Edits to a minibinder against a Campylobacter tetratricopeptide repeat protein

An arginine on one of the target's helices met the starting binder in two ways, pairing with a glutamate and packing against nonpolar side chains. The target was a tetratricopeptide repeat protein from an unclassified Campylobacter, possibly a single domain of it, and the binder was a 79-residue minibinder. All complexes were modeled, and all binding outcomes were predicted from them rather than measured.

Target sequence: MRGKWRNNGVNHALTKANEFMKNFVFCLILCVSAFANTQISGLEKECEAGNLDKCFELATNLENSCDKTKNFEVGAKAIKYYEKICNSDETFFYGACLRLAGIYIRGNCTQKNSAKALKYLKLCCDKEHADNACSVYQRGLASVEHFRSKCKNGEQRACEWLKSNGY

Starting binder: MDFDFDDDELEEFAEFLEEIDDDEDEEYLKEFFGWEALFAYYQLLVRTGKIGANEMSMEELEDGFEEFMKEVKKKKKKK

Co-folded model of the target and the binder:
């Protein structure tokens, strides 16, 4: 019977751990919501005062939110603060241009826009010298030229894609 | 590199693929949207902390992407 007691104790402990995880996650959601509102307000103040580290922290918090909720109002804020970093004259970008390109490709935080994604990929390539961003940019550019060639040759599907994606 | 992806990551990516290729024309997807899918994979690795922005070569990224797409396709079929 000792084996049954130890097995029952292990199963009970696993069940209790799962209940703790559920309760812990629920508490984290409530705390994150209240803490995020206060933290976002403070981050906005610091970011607008010129602290680009706080701009990046703010933008990533907002992106994580809109990426899951598909809330475009939150997404517009994330884009605003990423653009502040990406368009700055600072030599350090925190990967903001790369994050902007991702936002425009995924379409969860704003309407998908491949032209804007390529714009920010080019900026990431030029300013951060990120070789992978440069290589992906070149592939995207080649793809756009393929769409243009297909559209010119009468493929309506390609023409519609170009118009819908800012070309 | 061999990365572990949870079911939510795979499902999110499958939904992304459906949004960029509505008619499931694989040749059209590869020709015109292959870079978007590759970039979305690259972004997933970076934003989840699996790699740094320049940590992988393009060859490694492409090889990993091919294996990742097999997992995503298996997840789509189960759904």
């Amino acid at each position: 019977m000792r084996g049954k007691w130890r097995n029952n104790g292990v199963n009970h402990a696993l069940t209790k751990a799962n209940e703790f995880m559920k309760n812990f996650v629920f508490c984290l959601i409530l705390c994150v919501s209240a803490f995020a509102n206060t933290q976002i307000s403070g981050l906005e103040k610091e970011c607008e005062a010129g602290n680009l580290d706080k701009c990046f922290e703010l933008a990533t918090n907002l992106e994580n939110s809109c990426d899951k909720t598909k809330n475009f109002e939150v997404g517009a804020k994330a884009i605003k603060y990423y653009e502040k970093i990406c368009n700055s004259d600072e030599t350090f970008f925190y990967g903001a241009c790369l994050r902007l390109a991702g936002i425009y490709i995924r379409g969860n935080c704003t309407q998908k826009n491949s032209a804007k994604a390529l714009k920010y990929l080019k900026l990431c390539c030029d300013k951060e010298h990120a070789d992978n961003a440069c290589s992906v940019y070149q592939r995207g550019l080649a793809s756009v030229e393929h769409f243009r060639s297909k559209c010119k040759n009468g493929e309506q599907r390609a023409c519609e894609w170009l118009k819908s994606n800012g070309y | 590199m061999d990365f572990d992806f949870d079911d939510d990551e795979l499902e999110e990516f499958a939904e992304f693929l459906e949004e960029i290729d509505d008619d499931e024309d694989e040749e059209y997807l590869k020709e015109f949207f292959g870079w978007e899918a590759l970039f979305a994979y690259y972004q997933l690795l970076v934003r989840t902390g699996k790699i740094g922005a320049n940590e992988m070569s393009m060859e490694e990224l492409e090889d990993g992407f091919e294996e990742f797409m097999k997992e995503v396709k298996k997840k789509k079929k189960k759904k």

That arginine was R139. Beside it, target residues including L98, I105, L118, L121 and V136 formed a nonpolar surface under the binder's second helix. Each step modified the working design, the best found up to then. Below, edited residues belong to the binder and their contact partners to the target.

Step 1. E36F, L38Q and N54Y were made together. E36 had packed on I105, formed a salt bridge with K112 and hydrogen-bonded to S114. L38 had rested on R139, and loop residue N54 had touched A130 and hydrogen-bonded to the D131 backbone. Applied to the starting design, the edits were predicted to disfavor binding strongly and were dropped. No reliable complex emerged. Lost polar contacts or crowding by the new rings might have been responsible.

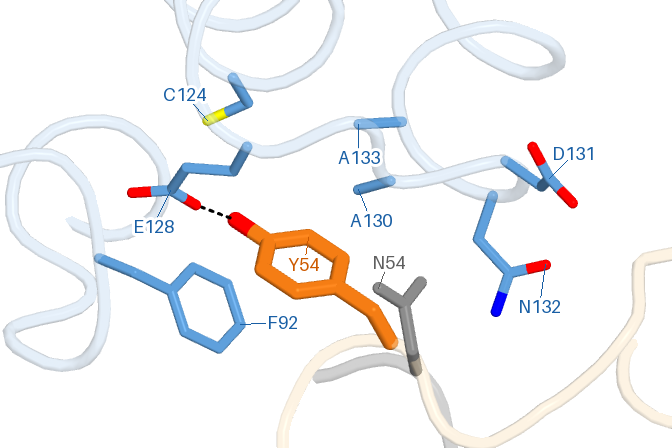
N54Y near target A130, D131 and N132, with the old side chain gray, the new one orange and target residues blue. Each close-up shows one of several predicted models, with close polar atoms joined by dashes; the discussion ignores those that don't recur across predictions.

Step 2. F39L, Q43D and V46L altered the second helix. F39 had contacted L98, A101, G102, I105, L121 and V136. Q43 had touched G102 and hydrogen-bonded to the L98 backbone, and V46 had touched L98. With these edits, the binder's predicted hold tightened, and the variant became the working design. L39 kept A101, I105 and L121, and L46 kept L98. D43 formed a salt bridge with R106, although it lay near the like-charged E63. The bridge or a better leucine fit may have helped, but neither was isolated.

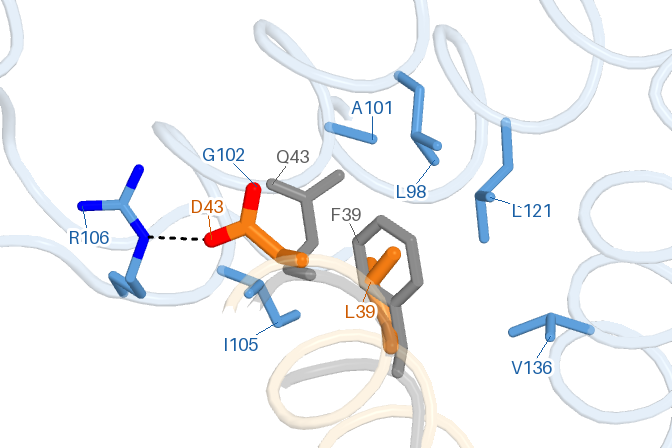
F39L and Q43D among target A101, G102, I105, R106 and L121.

Step 3. The edits were E31D, E36G and L38N. E31 had touched H146, E36 had engaged I105, K112 and S114, and L38 had packed on V136 and R139. Our model suggested that the set greatly hindered recognition, and it was discarded. The binder had no dependable placement. Glycine and asparagine both suit helices poorly and offer less nonpolar surface, which could have contributed.

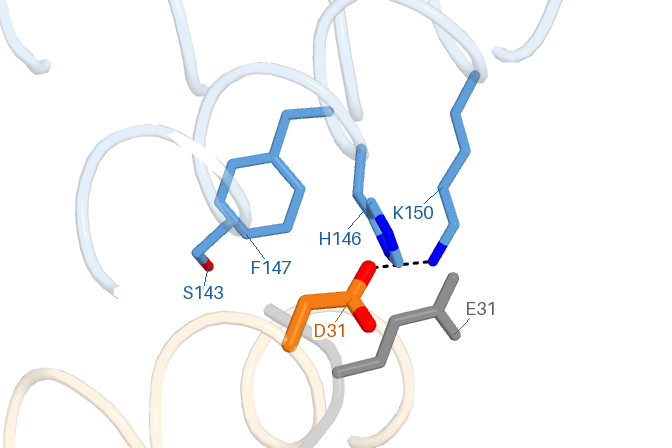
E31D near target S143, H146, F147 and K150.

Step 4. Y28D replaced a tyrosine that had hydrogen-bonded to E155 and packed on R157. In silico, affinity was about the same, and Y28 was retained. D28 made no lasting target contact, while binder W35 gained one with V136. The tyrosine's contacts therefore appeared dispensable in this design.

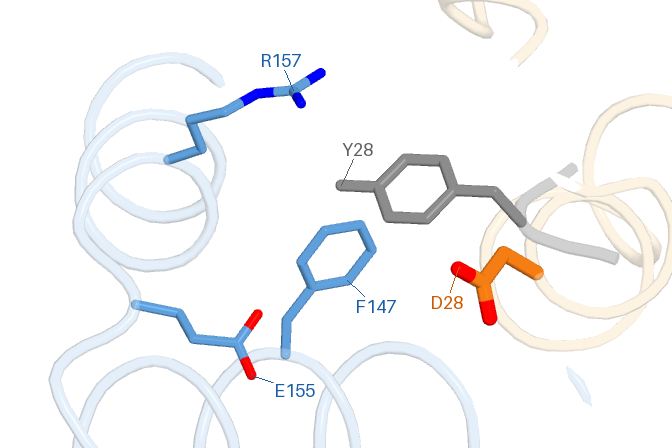
Y28D near target F147, E155 and R157.

Step 5. D43L replaced the aspartate that had touched G102, paired with R106 and lain near E63. Applied to the working design, the edit was predicted to be roughly binding-neutral and was not kept. L43 packed on L98 and R99. Added packing and relief of repulsion may have offset the lost bridge, suggesting that a charge was not required here.

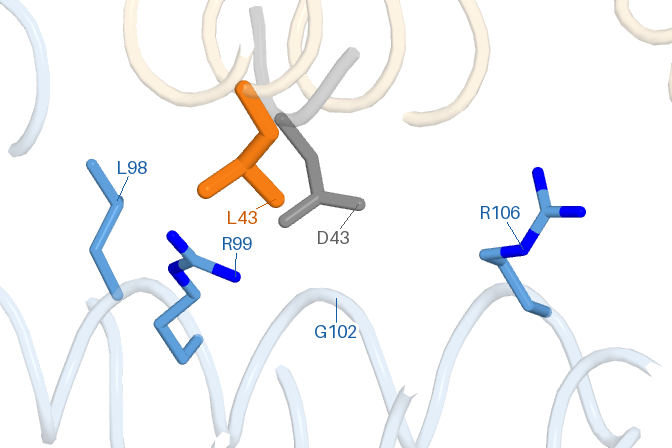
D43L beside target L98, R99, G102 and R106.

Step 6. E36M, R47E and M58T were combined. E36 still contacted I105, K112 and S114. R47 had paired with D67 and lain against R106, while M58 had packed on N132 and S135, with a backbone hydrogen bond to N132. With these edits, the predicted hold loosened sharply, and they were set aside. No trustworthy pose was obtained. Placing a negative charge opposite D67 was a plausible cause, though not separable from the other changes.

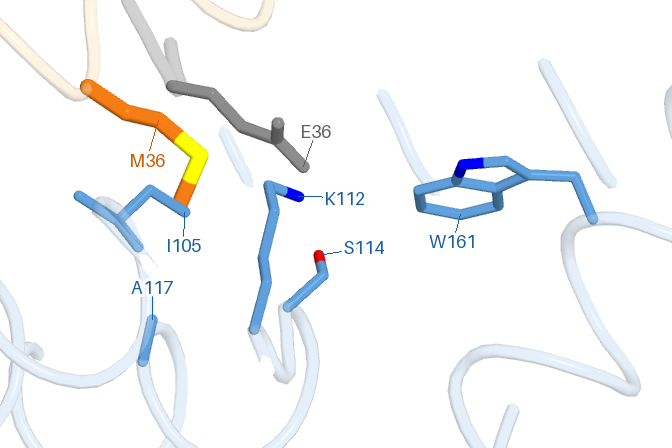
E36M laid onto the earlier design's pose, near target I105, K112 and S114.

Step 7. L39F, Y42F and D43F introduced phenylalanines along the second helix. L39 had packed on A101, I105 and L121, Y42 on L98 and N132, and D43 had bridged to R106. Our model suggested poorer recognition, so the working design stood. F39 regained its original partners, F42 kept the tyrosine's, and F43 packed on R99, G102 and R106. Binder L38 lost V136, and binder L61 lost N132. The added bulk may have unsettled neighboring packing.

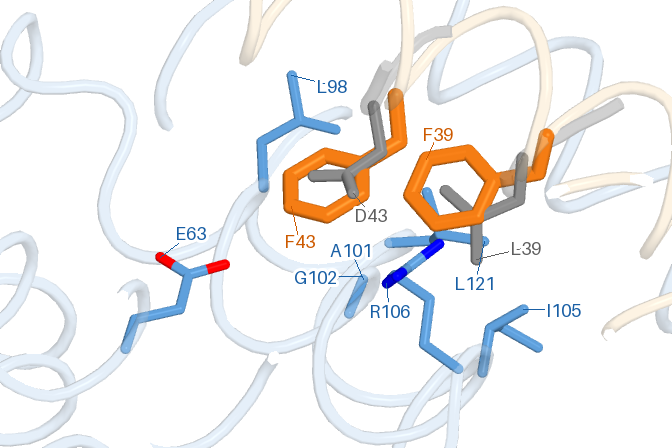
L39F and D43F among target L98, G102, I105, R106 and L121.

Step 8. The edits were A40V, M56G and L61Y. A40 had grazed I105, the M56 backbone had hydrogen-bonded to N132, and L61 had packed on N132. In silico, affinity fell, and the variant was not kept. These contacts persisted, with V40 also brushing R106, but binder F16 lost I105 and R106, and binder I20 lost K112. The cost may thus have come indirectly, through a shift of the binder's first helix.

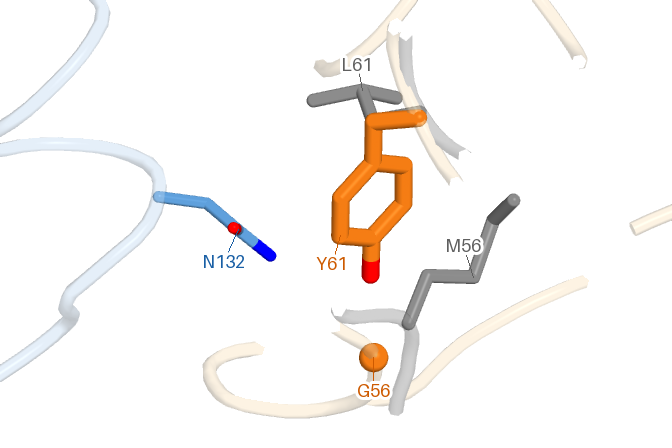
L61Y and M56G beside target N132.

Step 9. E36D, D43S and E62N changed acidic residues that had formed salt bridges with K112, R106 and R139, respectively. Applied to the working design, they were predicted to disfavor binding and were dropped. D36 kept I105 but no longer reached K112 or S114. S43 only grazed G102 and R106, and N62 only grazed R139. Losing the bridges together, without compensating packing at these positions, probably mattered.

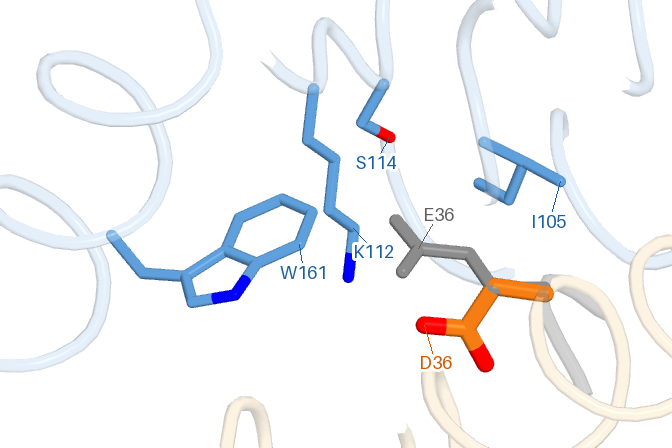
E36D near target I105, K112 and S114.

Step 10. L29N changed a second-helix residue with no persistent target contact. With this edit, the modeled hold tightened, and it was carried forward. N29 did not engage the target either, and binder I20, D23 and L38 lost contacts with K112, R157 and R139, respectively. The contacts did not explain the gain.

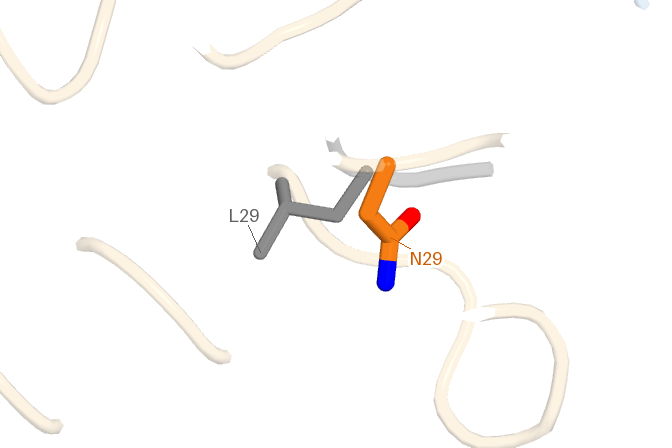
L29N, with no target residue close enough to be drawn.

Step 11. W35H, R47Q and N54L were made together. W35 had nestled among I105, S114, L118, L121, V136, R139 and G140. R47 had paired with D67 and packed on R99 and R106, and N54 had touched A130 and hydrogen-bonded to the E128 and H129 backbones. Our model suggested severely hindered recognition, and the edits were discarded. No convincing complex formed. The smaller, more polar histidine probably filled the tryptophan's site poorly, though the other edits also removed polar contacts.

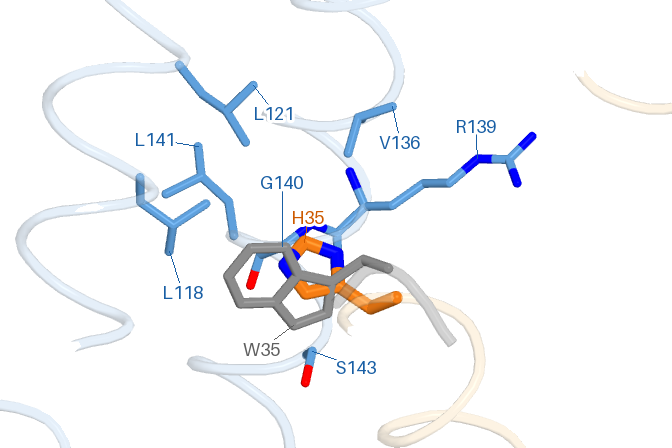
W35H laid onto the earlier design's pose, among target L118, L121, V136, R139 and G140.

Step 12. The edits were E31Q, D43Y and E62A. E31 had hydrogen-bonded to H146, and D43 and E62 had paired with R106 and R139. In silico, affinity was essentially unaltered, and the working design remained. Q31 and A62 had no regular target partners, whereas Y43 hydrogen-bonded to E63 and packed on R99, G102, I103 and R106. The tyrosine may have compensated, or the lost contacts may have contributed little.

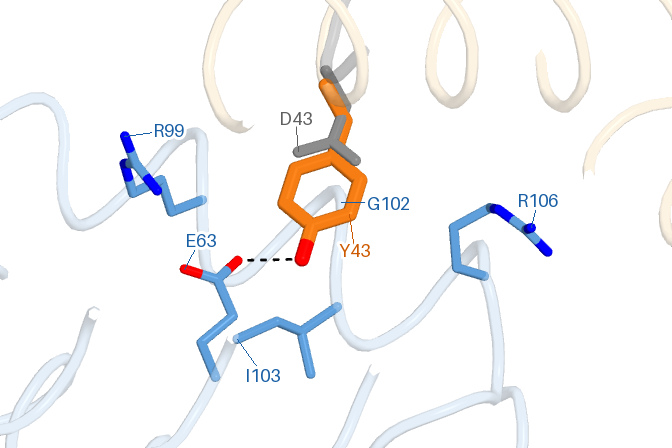
D43Y among target E63, R99, G102, I103 and R106.

Step 13. L61E replaced a third-helix leucine that had packed on N132. Applied to the working design, it was predicted to be about binding-neutral and was not adopted. E61 had no sustained target contact, and binder Y42 exchanged L98 for V136. Position 61 appeared peripheral enough to tolerate a charge.

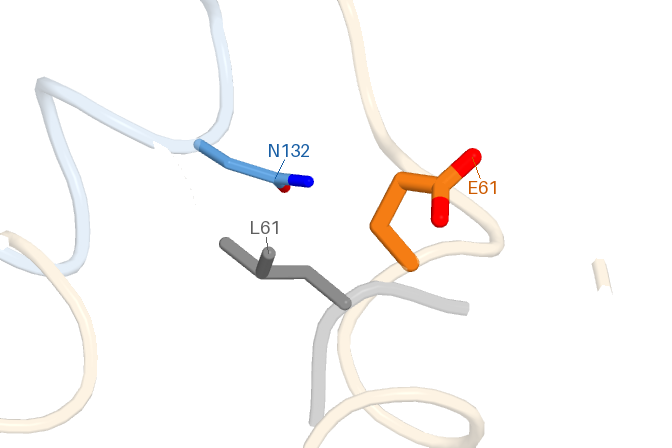
L61E beside target N132.

Step 14. E36V, A53V and M58F were combined. E36 had engaged I105, K112 and S114, loop residue A53 had lacked a stable partner, and M58 had packed on N132 and S135. With these edits, the predicted hold tightened, giving a new working design. V36 kept only I105, while binder E19 took up the bridge to K112. V53 lightly touched G95, L98, C124, A130 and N132. F58 packed on S135, V136 and R139, and its backbone hydrogen-bonded to N132. Broader nonpolar coverage probably helped, although no single edit could be credited.

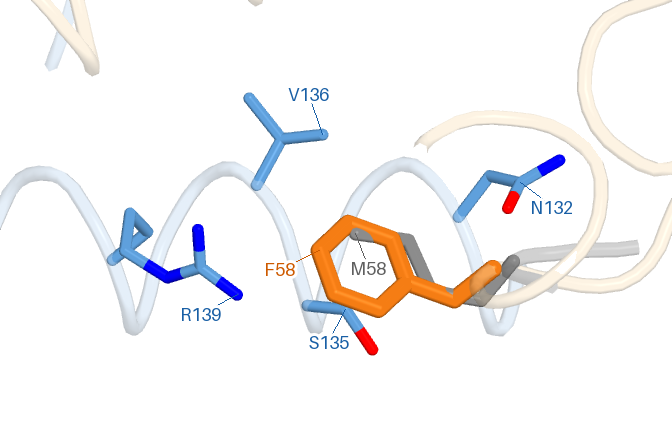
M58F beside target N132, S135, V136 and R139.

Step 15. The edits were I20L, D23E and G34F. I20 had only brushed K112, and neither D23 nor G34 had held a target contact. Our model suggested little effect on recognition, and the edits were not kept. L20 made no lasting contact, E23 formed a salt bridge with K112, and F34 packed on R139, while binder Y28 lost K150. The new contacts may have been too exposed to add much.

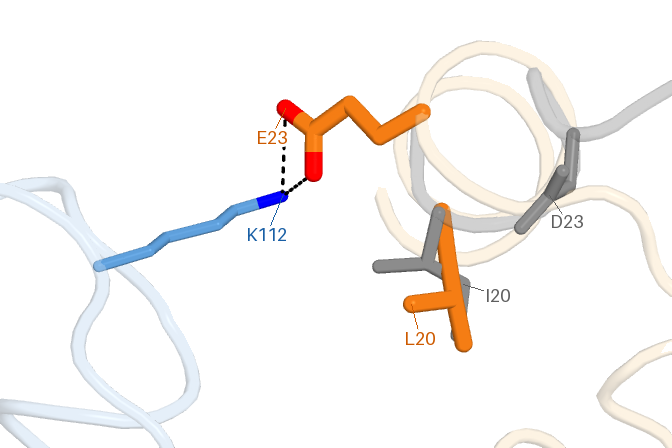
D23E and I20L near target K112, with the old binder laid onto the new pose.

The best design was that of step 14, carrying L29N, E36V, F39L, Q43D, V46L, A53V and M58F. Its interface was modeled with confidence, and its predicted binding was far better than the starting design's.

Final binder: MDFDFDDDELEEFAEFLEEIDDDEDEEYNKEFFGWVALLAYYDLLLRTGKIGVNEMSFEELEDGFEEFMKEVKKKKKKK

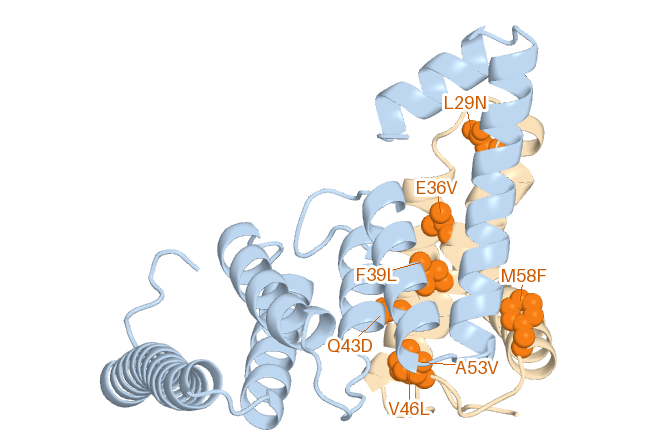
The whole final complex, with the target pale blue, the binder pale orange and side chains that differ from the start shown as orange spheres.

Overall, the predictions favored a nonpolar second-helix face: a large aromatic at binder position 35 reaching target L118, L121 and V136, and aliphatic V36, L38, L39 and L46 covering target I105, V136, A101 and L98. Binder Y42 and F58 added aromatic packing around target N132, V136 and R139. Most of these preferences were inferred from contacts and grouped edits. Asparagine at binder position 29 was favored on its own, for no evident reason.

Binder positions 28, 43 and 61 tolerated changes of chemistry, and the salt bridge from position 36 was not essential. The predictions argued against accumulating phenylalanines at 39, 42 and 43, or removing several salt bridges without new packing. They also favored leaving binder W35, L38, R47 and N54 in place, since every variant replacing one lost a reliable pose, although always alongside other edits.